User: What surface does this 64-residue minibinder cover on its target, a DUF2247 domain-containing protein from Pseudomonadaceae?

Target: MNEYFPELAKRNLVDWPTLAIGLNNGWINKDAVSEHAFKLLSAGQQDSDIAVLAGSDALSDDEVVALLATLCKKEGIDLQEKQLHALKKWRLAMLSDLQHSSFANEDKIERLQELYAEFGYPDDMAACSIYAQNDVDPVDALHKVVAALEQCFVSDTCK

Starting binder: SNLTVEERSKLVAKEKGVEVSDDNLKFAVKKLGEEGNKMTDEEFEQIFLILIKGWTRFDEARRQ

The two are predicted to dock like this:
């Protein structure tokens, strides 16, 4: 259910747009939202809407979505403008999960093609394709994409 | 003190004079229970009170 969320959480990449996009795509459930909200309260945040989200299992899906939108607005975040940025975070999470998986290489390569298509054939993954006209192992290309994505978020140069 | 998270929560509510519904008390105890034992008294009180404040305001808004 929440198999990719830990890859974002450990990198401190979770924010309200990322949660909203993940929930809308079915990559997380309300428990991930609740967990993040409680983590913020434990770190000293004093926001009443965050406190309500910490009980998101007692909220309807519509109420959770509305609170996430409210929190985006309070932080001056346009959720629609952040959609591609949030999707890039989720792509990193899924590629990182695949990179660390115990799958045999053949299975990793097969899953990598599915992710390449799922994210709309992003330019930085062109070498991951089994149809790329080079000698690069798609799994080696996967490692390079993950490293590049990690670097752009660390240096805050991801658009 | 060997107070449970529930007992600590009720004590904070009593000491601060905060009215708490049974449902909101159960919610706060559930959330604190996993991490509450690791918190200082100050951290516990701060988190408990913001949970109760947020849910009390939300419950009032739902009725409208």
């Amino acid at each position: 259910m929440n198999e990719y969320f830990p890859e974002l959480a450990k990198r401190n990449l979770v924010d309200w747009p990322t949660l909203a996009i993940g929930l809308n795509n079915g990559w997380i459930n309300k428990d991930a939202v609740s967990e993040h909200a409680f983590k913020l309260l434990s770190a000293g945040q004093q926001d009443s809407d965050i406190a309500v989200l910490a009980g998101s299992d007692a909220l309807s899906d519509d109420e959770v979505v509305a609170l996430l939108a409210t929190l985006c607005k309070k932080e001056g975040i346009d959720l629609q403008e952040k959609q591609l940025h949030a999707l890039k975070k989720w792509r990193l999470a899924m590629l990182s999960d695949l990179q660390h998986s115990s799958f045999a290489n053949e299975d990793k390569i097969e899953r990598l093609q599915e992710l390449y298509a799922e994210f709309g054939y992003p330019d930085d993954m062109a070498a991951c394709s089994i149809y790329a006209q080079n000698d690069v192992d798609p799994v080696d290309a996967l490692h390079k994409v993950v490293a590049a994505l990690e670097q752009c978020f660390v240096s805050d140069t991801c658009k | 003190s060997n107070l449970t998270v529930e007992e600590r929560s009720k004590l904070v509510a009593k000491e601060k004079g905060v009215e708490v519904s049974d449902d909101n008390l159960k919610f706060a105890v559930k959330k604190l229970g996993e991490e509450g034992n690791k918190m200082t008294d100050e951290e516990f009180e701060q988190i408990f009170l913001i949970l109760i404040k947020g849910w009390t305001r939300f419950d009032e808004a739902r009725r409208q």

Expert: It covers a mostly helical patch. The target's Phe38, Leu41, Val52 and Leu59 offer hydrophobic surface around the small Ala51, Ala54, Gly55 and Ala58, while its Gln46, Asp47, Ser48, Asp57 and Glu63 supply polar and acidic groups. All the structures and outcomes here are computed predictions, and none has been checked by experiment.

User: Take the starting binder as the working design. If tryptophan 55 to phenylalanine were the only difference, would predicted binding remain the same?

Expert: No, it is predicted to decrease. The binder's Trp55 hydrogen-bonds to the backbone of target Ala51 and rests against target Val52, Gly55 and Leu59. Phenylalanine keeps Val52 and Gly55, but has no ring NH to donate and no longer reaches Leu59. Binder Phe27 and Ile50 also lose touch with target Gly55 and Asp47, respectively, suggesting that the larger ring helps seat this design.

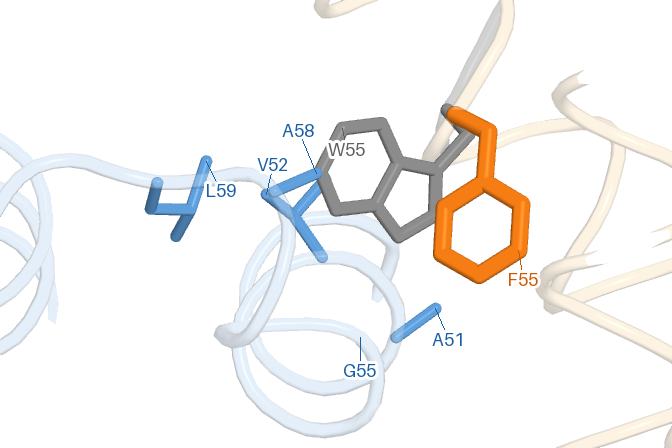
Tryptophan 55 to phenylalanine, with the old side chain gray, the new one orange, and target residues including Ala51, Val52, Gly55 and Leu59 blue. In every panel, a dashed line is a polar contact in that particular model; the text follows the consensus of the predictions, so the two can differ.

User: What's the verdict on glycine 54 to threonine together with tryptophan 55 to tyrosine?

Expert: Unfavourable, with much weaker predicted binding. Binder Gly54 only grazes target Ser48, Ala51 and Val52, and the variant cannot be placed reliably on the target. Threonine may crowd that spot while tyrosine disturbs the tryptophan's contacts, but their effects cannot be separated.

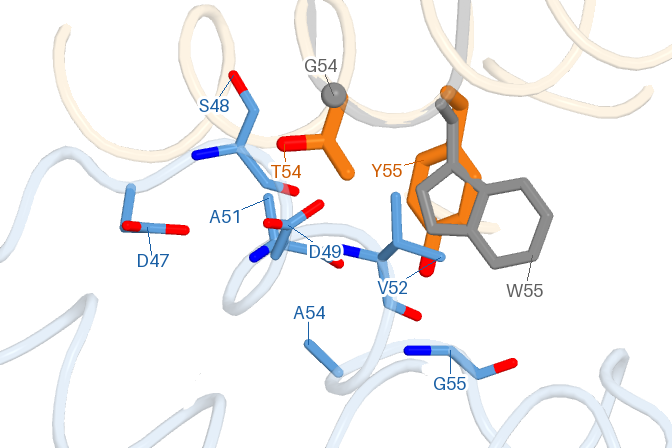
Glycine 54 to threonine and tryptophan 55 to tyrosine, overlaid on the working design's pose near target Ser48, Ala51, Val52 and Gly55.

User: Is the glycine 54 to leucine variant expected to bind less well than the working design?

Expert: Yes, it is expected to bind far less well. The glycine's light contacts give way to no dependable bound arrangement. Glycine has only a hydrogen for a side chain, so it probably lets the binder's fourth helix approach the target more closely than leucine allows.

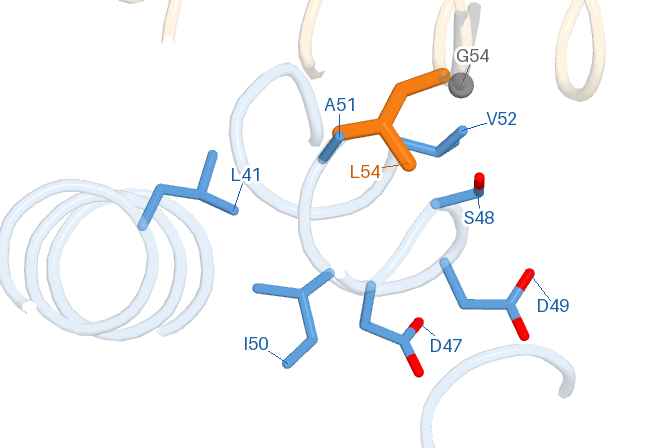
Glycine 54 to leucine, superimposed on the working design's pose beside target Ser48, Ala51 and Val52.

User: Does arginine 62 to glutamate cost us anything in predicted binding?

Expert: Yes, predicted binding falls. Near the end of the binder's fourth helix, Arg62 forms a salt bridge with target Glu63 and a hydrogen bond to the backbone of target Ala58. Glutamate loses both and puts a negative charge near Glu63, which likely repels it. Binder Phe27 also parts from target Gly55, and binder Trp55 from target Leu59.

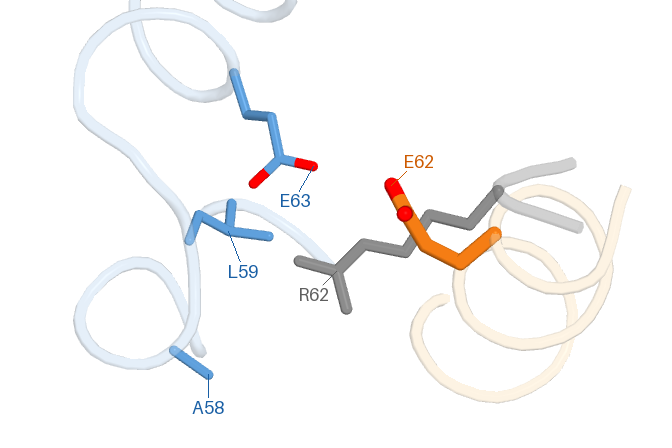
Arginine 62 to glutamate, with target Ala58, Leu59 and Glu63.

User: In what direction, if any, would phenylalanine 27 to tyrosine move modelled binding?

Expert: Downward, by the prediction. Phe27, in the binder's second helix, lies against target Ala54 and Gly55, whereas tyrosine meets target Ala58 instead. The added hydroxyl gains no hydrogen bond to the target and may push the ring off its original seat.

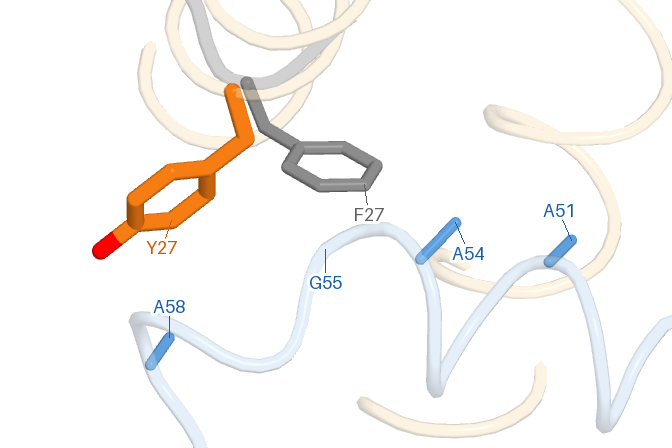
Phenylalanine 27 to tyrosine, with target Ala54, Gly55 and Ala58.

User: If lysine 31 to methionine and arginine 62 to histidine were the only differences, would predicted binding remain the same?

Expert: No, it is predicted to drop sharply. Binder Lys31 touches target Phe38 and Ala54, and hydrogen-bonds to target Ser34 and the Ala54 backbone. Methionine cannot donate those bonds, and histidine, shorter and mostly neutral, is a poor substitute in the arginine's salt bridge. The variant's placement is uncertain, however, and neither change can be blamed alone.

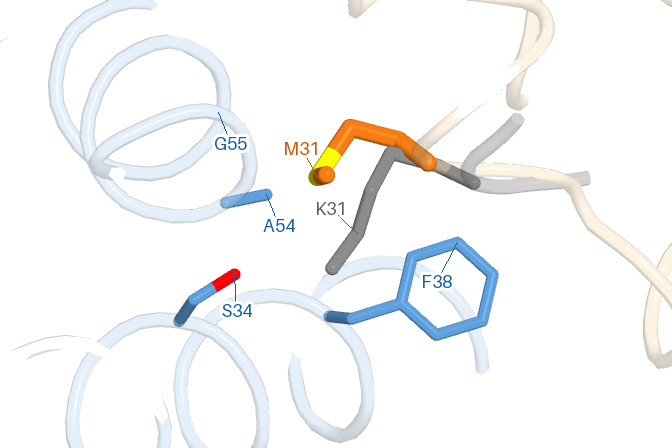
Lysine 31 to methionine, with target Ser34, Phe38 and Ala54.

User: What's the verdict on the binder's glutamine 46 to isoleucine?

Expert: Unfavourable, with weaker computed binding. From the fourth helix, both side chains lean on the target's own Gln46, a loop residue, so the contacts do not explain the loss.

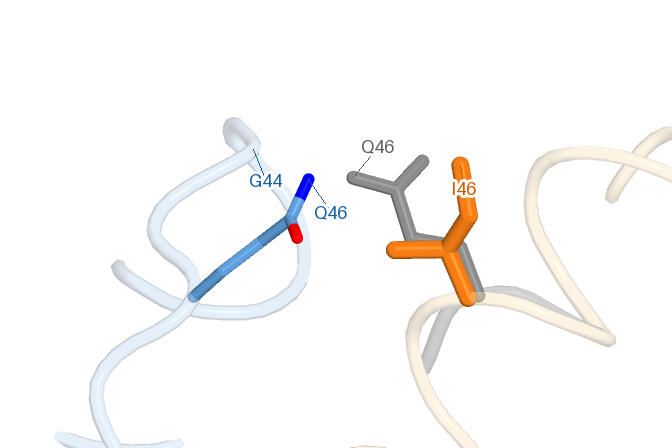
Binder glutamine 46 to isoleucine, with target Gly44 and Gln46.

User: Is the leucine 51 to isoleucine variant predicted to bind less well than the working design?

Expert: Yes, less well in the prediction. Binder Leu51 nestles against target Leu41 and Ala51, and with isoleucine no trustworthy complex emerges. The two are equal in size, so shape is the likely cause: isoleucine branches closer to the backbone.

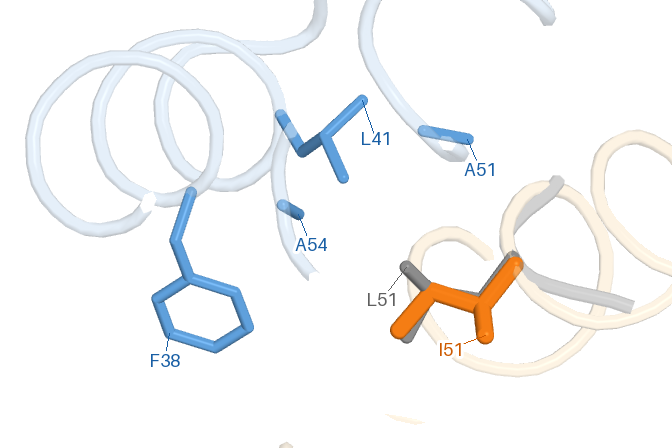
Leucine 51 to isoleucine, with target Phe38, Leu41, Ala51 and Ala54.

User: Does glycine 54 to phenylalanine cost us anything in modelled binding?

Expert: Yes, a great deal of modelled binding is lost. The binder has no well-defined position on the target, plausibly because a rigid ring cannot fit where glycine skims target Ser48, Ala51 and Val52.

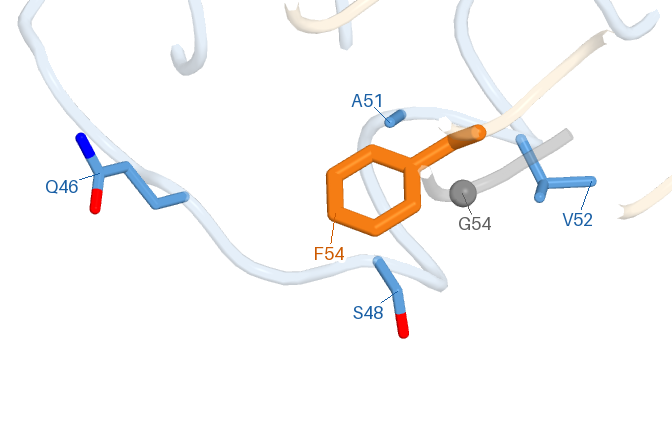
Glycine 54 to phenylalanine, with target Gln46, Ser48, Ala51 and Val52.

User: In what direction, if any, would glycine 54 to methionine move predicted binding?

Expert: Steeply downward, the prediction says. Again there is no reliable complex from which to read new contacts. Methionine is flexible and unbranched, so its failure suggests that room is lacking whatever the side chain's shape.

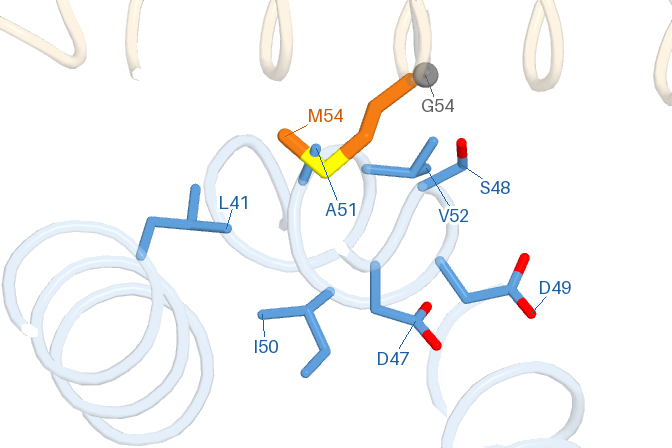
Glycine 54 to methionine, laid over the working design's pose near target Ser48, Ala51 and Val52.

User: If tryptophan 55 to asparagine were the only difference, would computed binding remain the same?

Expert: No, computed binding decreases greatly, and the bound arrangement becomes uncertain. Asparagine can donate a hydrogen bond, but it is small and polar and probably cannot cover target Val52 and Gly55. Phenylalanine's milder loss also points to the value of a ring here.

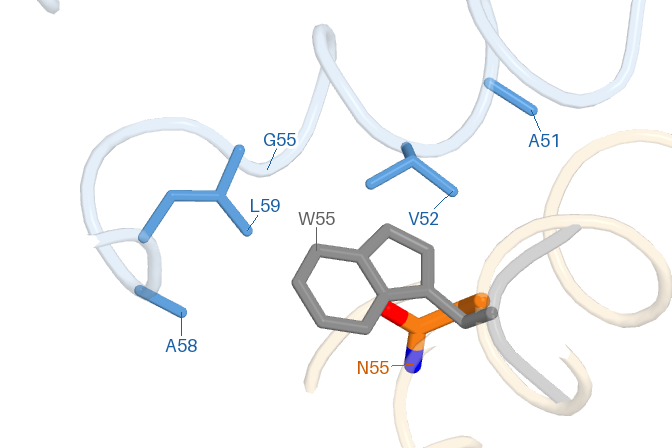
Tryptophan 55 to asparagine, overlaid on the working design's pose beside target Ala51, Val52, Gly55 and Leu59.

User: What's the verdict on glutamate 35 to glutamine with leucine 51 to valine?

Expert: Unfavourable, with far weaker predicted binding. Glu35, in the binder's third helix, rests on target Phe38, and Leu51 on target Leu41 and Ala51, but the variant yields no credible contacts to compare. Valine branches early like isoleucine and is smaller, so it may fit poorly, though the glutamine could contribute too.

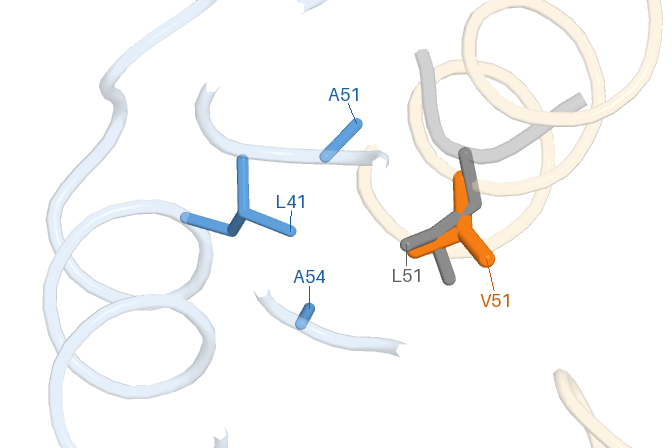
Leucine 51 to valine, with target Leu41, Ala51 and Ala54.

User: Is the lysine 31 to threonine variant expected to bind less well than the working design?

Expert: No, it is expected to bind far better, and it becomes the working design. In the second helix, threonine gives up the lysine's hydrogen bonds to target Ser34 and Ala54, yet stays against target Phe38 and Ala54 and adds Gly55. Binder Trp55 also gains contact with target Ala58. A compact side chain may settle better over these small residues, and exposed hydrogen bonds from a flexible lysine are often worth little.

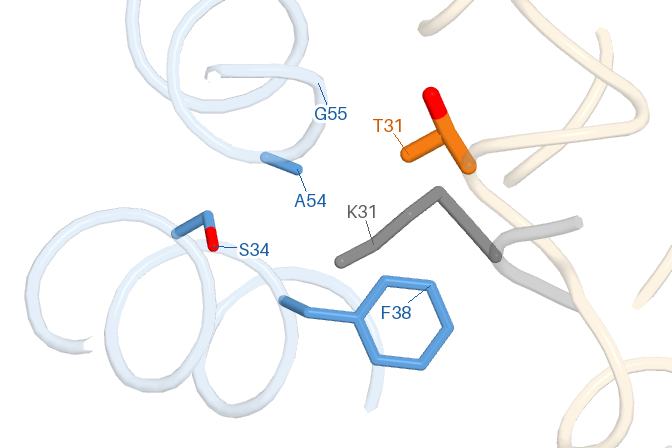
Lysine 31 to threonine, with target Ser34, Phe38, Ala54 and Gly55.

User: With Thr31 in the binder, does phenylalanine 27 to leucine cost us anything in predicted binding?

Expert: Yes, the predicted loss is large, so the change is not kept. Binder Phe27 now covers target Gly55 and Ala58, while leucine reaches only Gly55. Binder Ile50 also loses contact with target Ala51. In this setting, the smaller side chain may leave the interface less well filled.

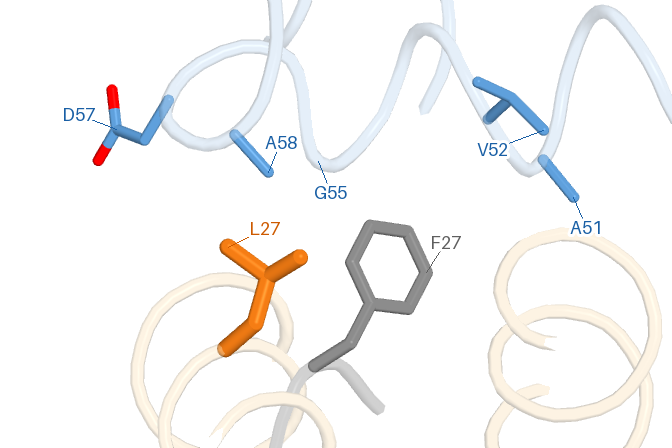
Phenylalanine 27 to leucine, with target Gly55, Asp57 and Ala58.

User: In what direction, if any, would glycine 54 to tyrosine plus arginine 57 to valine move modelled binding?

Expert: Far downward in the prediction, with no convincing placement of the binder. Valine cannot keep binder Arg57's hydrogen bond to target Ser48, and tyrosine adds bulk where glycine brushes target Ser48 and Val52. Crowding would fit the other changes at position 54, but this pair does not isolate it.

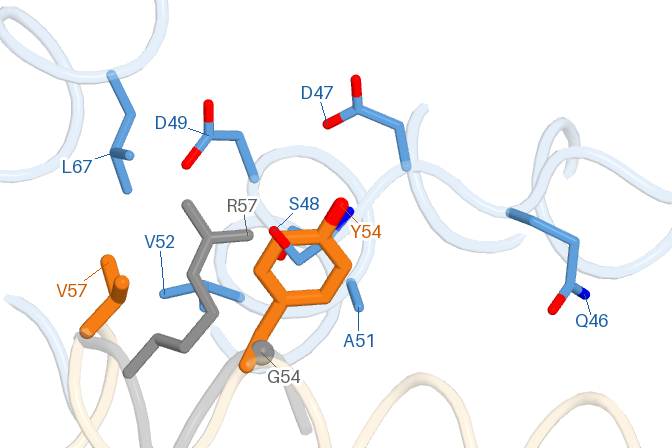
Glycine 54 to tyrosine and arginine 57 to valine, superimposed on the working design's pose near target Ser48, Ala51 and Val52.

User: If phenylalanine 27 to leucine and arginine 57 to glutamate were the only differences from the working design, would predicted binding remain the same?

Expert: No, it is predicted to increase, and both changes join Thr31 in the working design. This time Leu27 keeps the phenylalanine's contacts with target Gly55 and Ala58. Glu57 only skims target Ser48, but binder Lys53 takes over the arginine's hydrogen bonding to it, and binder Leu51 gains contact with target Leu41. Since Leu27 alone fares badly, the glutamate appears to make the difference in this combination, perhaps by reseating the fourth helix. Its effect without Leu27 is unknown.

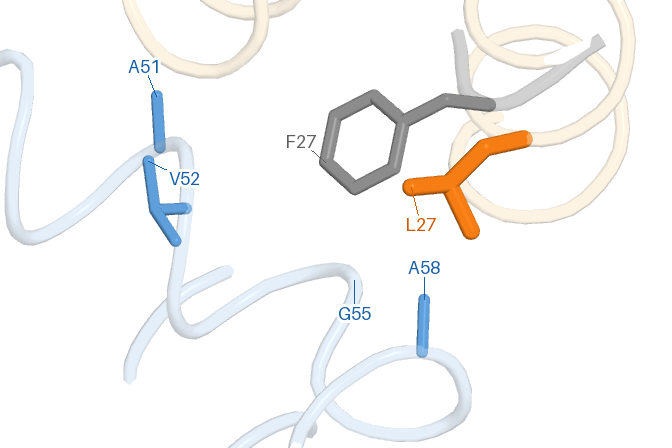
Phenylalanine 27 to leucine, with target Ala51, Val52, Gly55 and Ala58.

User: What's the verdict on isoleucine 50 to threonine?

Expert: Neutral. Predicted binding is about unchanged, and the working design keeps Ile50. That fourth-helix residue touches target Gln46 and Asp47, while threonine retains only Gln46. Hydrophobic bulk against this polar loop seems to matter little.

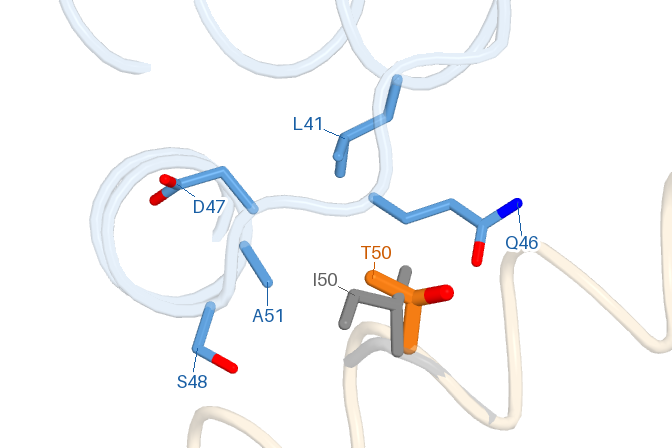
Isoleucine 50 to threonine, with target Gln46, Asp47 and Ser48.

User: Made from the current working design, is the tryptophan 55 to phenylalanine variant expected to bind less well?

Expert: No, it is expected to bind better, and the change is kept. Here binder Trp55 already lacks its hydrogen bond to target Ala51 and its contact with target Leu59, and both rings lie against just Val52 and Gly55. That may be why the swap no longer carries the penalty seen in the starting binder, although the contacts do not explain the gain itself.

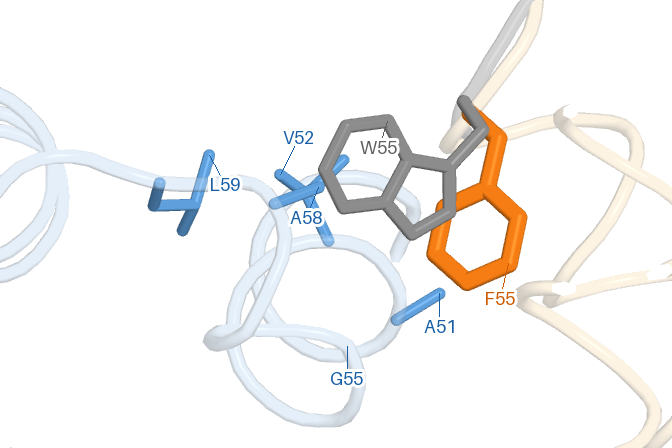
Tryptophan 55 to phenylalanine, with target Ala51, Val52, Gly55 and Leu59.

User: Which design comes out best overall?

Expert: The one combining lysine 31 to threonine, phenylalanine 27 to leucine, arginine 57 to glutamate and tryptophan 55 to phenylalanine. It is predicted to bind far better than the start, with a confidently modelled interface in which binder Glu57 now hydrogen-bonds to target Ser48.

Its sequence: SNLTVEERSKLVAKEKGVEVSDDNLKLAVKTLGEEGNKMTDEEFEQIFLILIKGFTEFDEARRQ

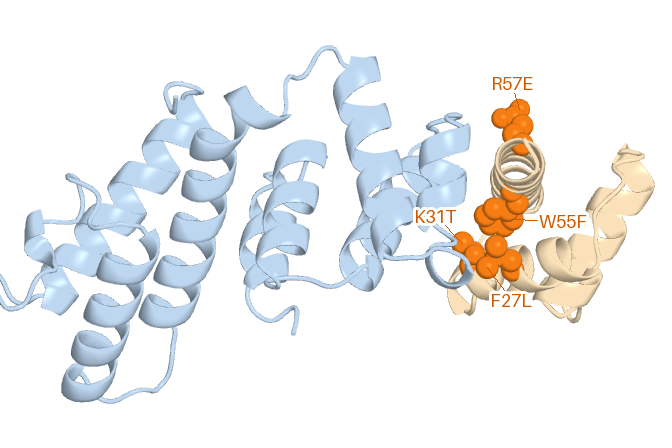
The whole final complex, with the target pale blue, the binder pale orange and the side chains that differ from the start as orange spheres.

User: So what does this target want from a binder?

Expert: The predictions favour a close, largely hydrophobic fit from the binder's second and fourth helices. In the second, that means compact Thr31 against target Phe38 and Ala54, and a nonpolar residue at 27 over target Gly55 and Ala58. In the fourth, it means leucine at 51 against target Leu41 and Ala51, glycine at 54, and an aromatic ring at 55 over target Val52 and Gly55. Binder Ile47 and Phe58 extend this surface, though neither is varied.

For polar contacts, the favoured design pairs binder Arg62 with target Glu63, binder Glu57 with target Ser48, and the unvaried binder Lys30 with target Asp57. Binder position 50 accepts either isoleucine or threonine.

The predictions argue against bulk at binder position 54, early branching at 51, asparagine at 55, a negative charge at 62, tyrosine at 27 and isoleucine at 46. Some choices depend on their company: Leu27 is favoured only alongside Glu57, and Phe55 only in the design that already carries Leu27, Thr31 and Glu57.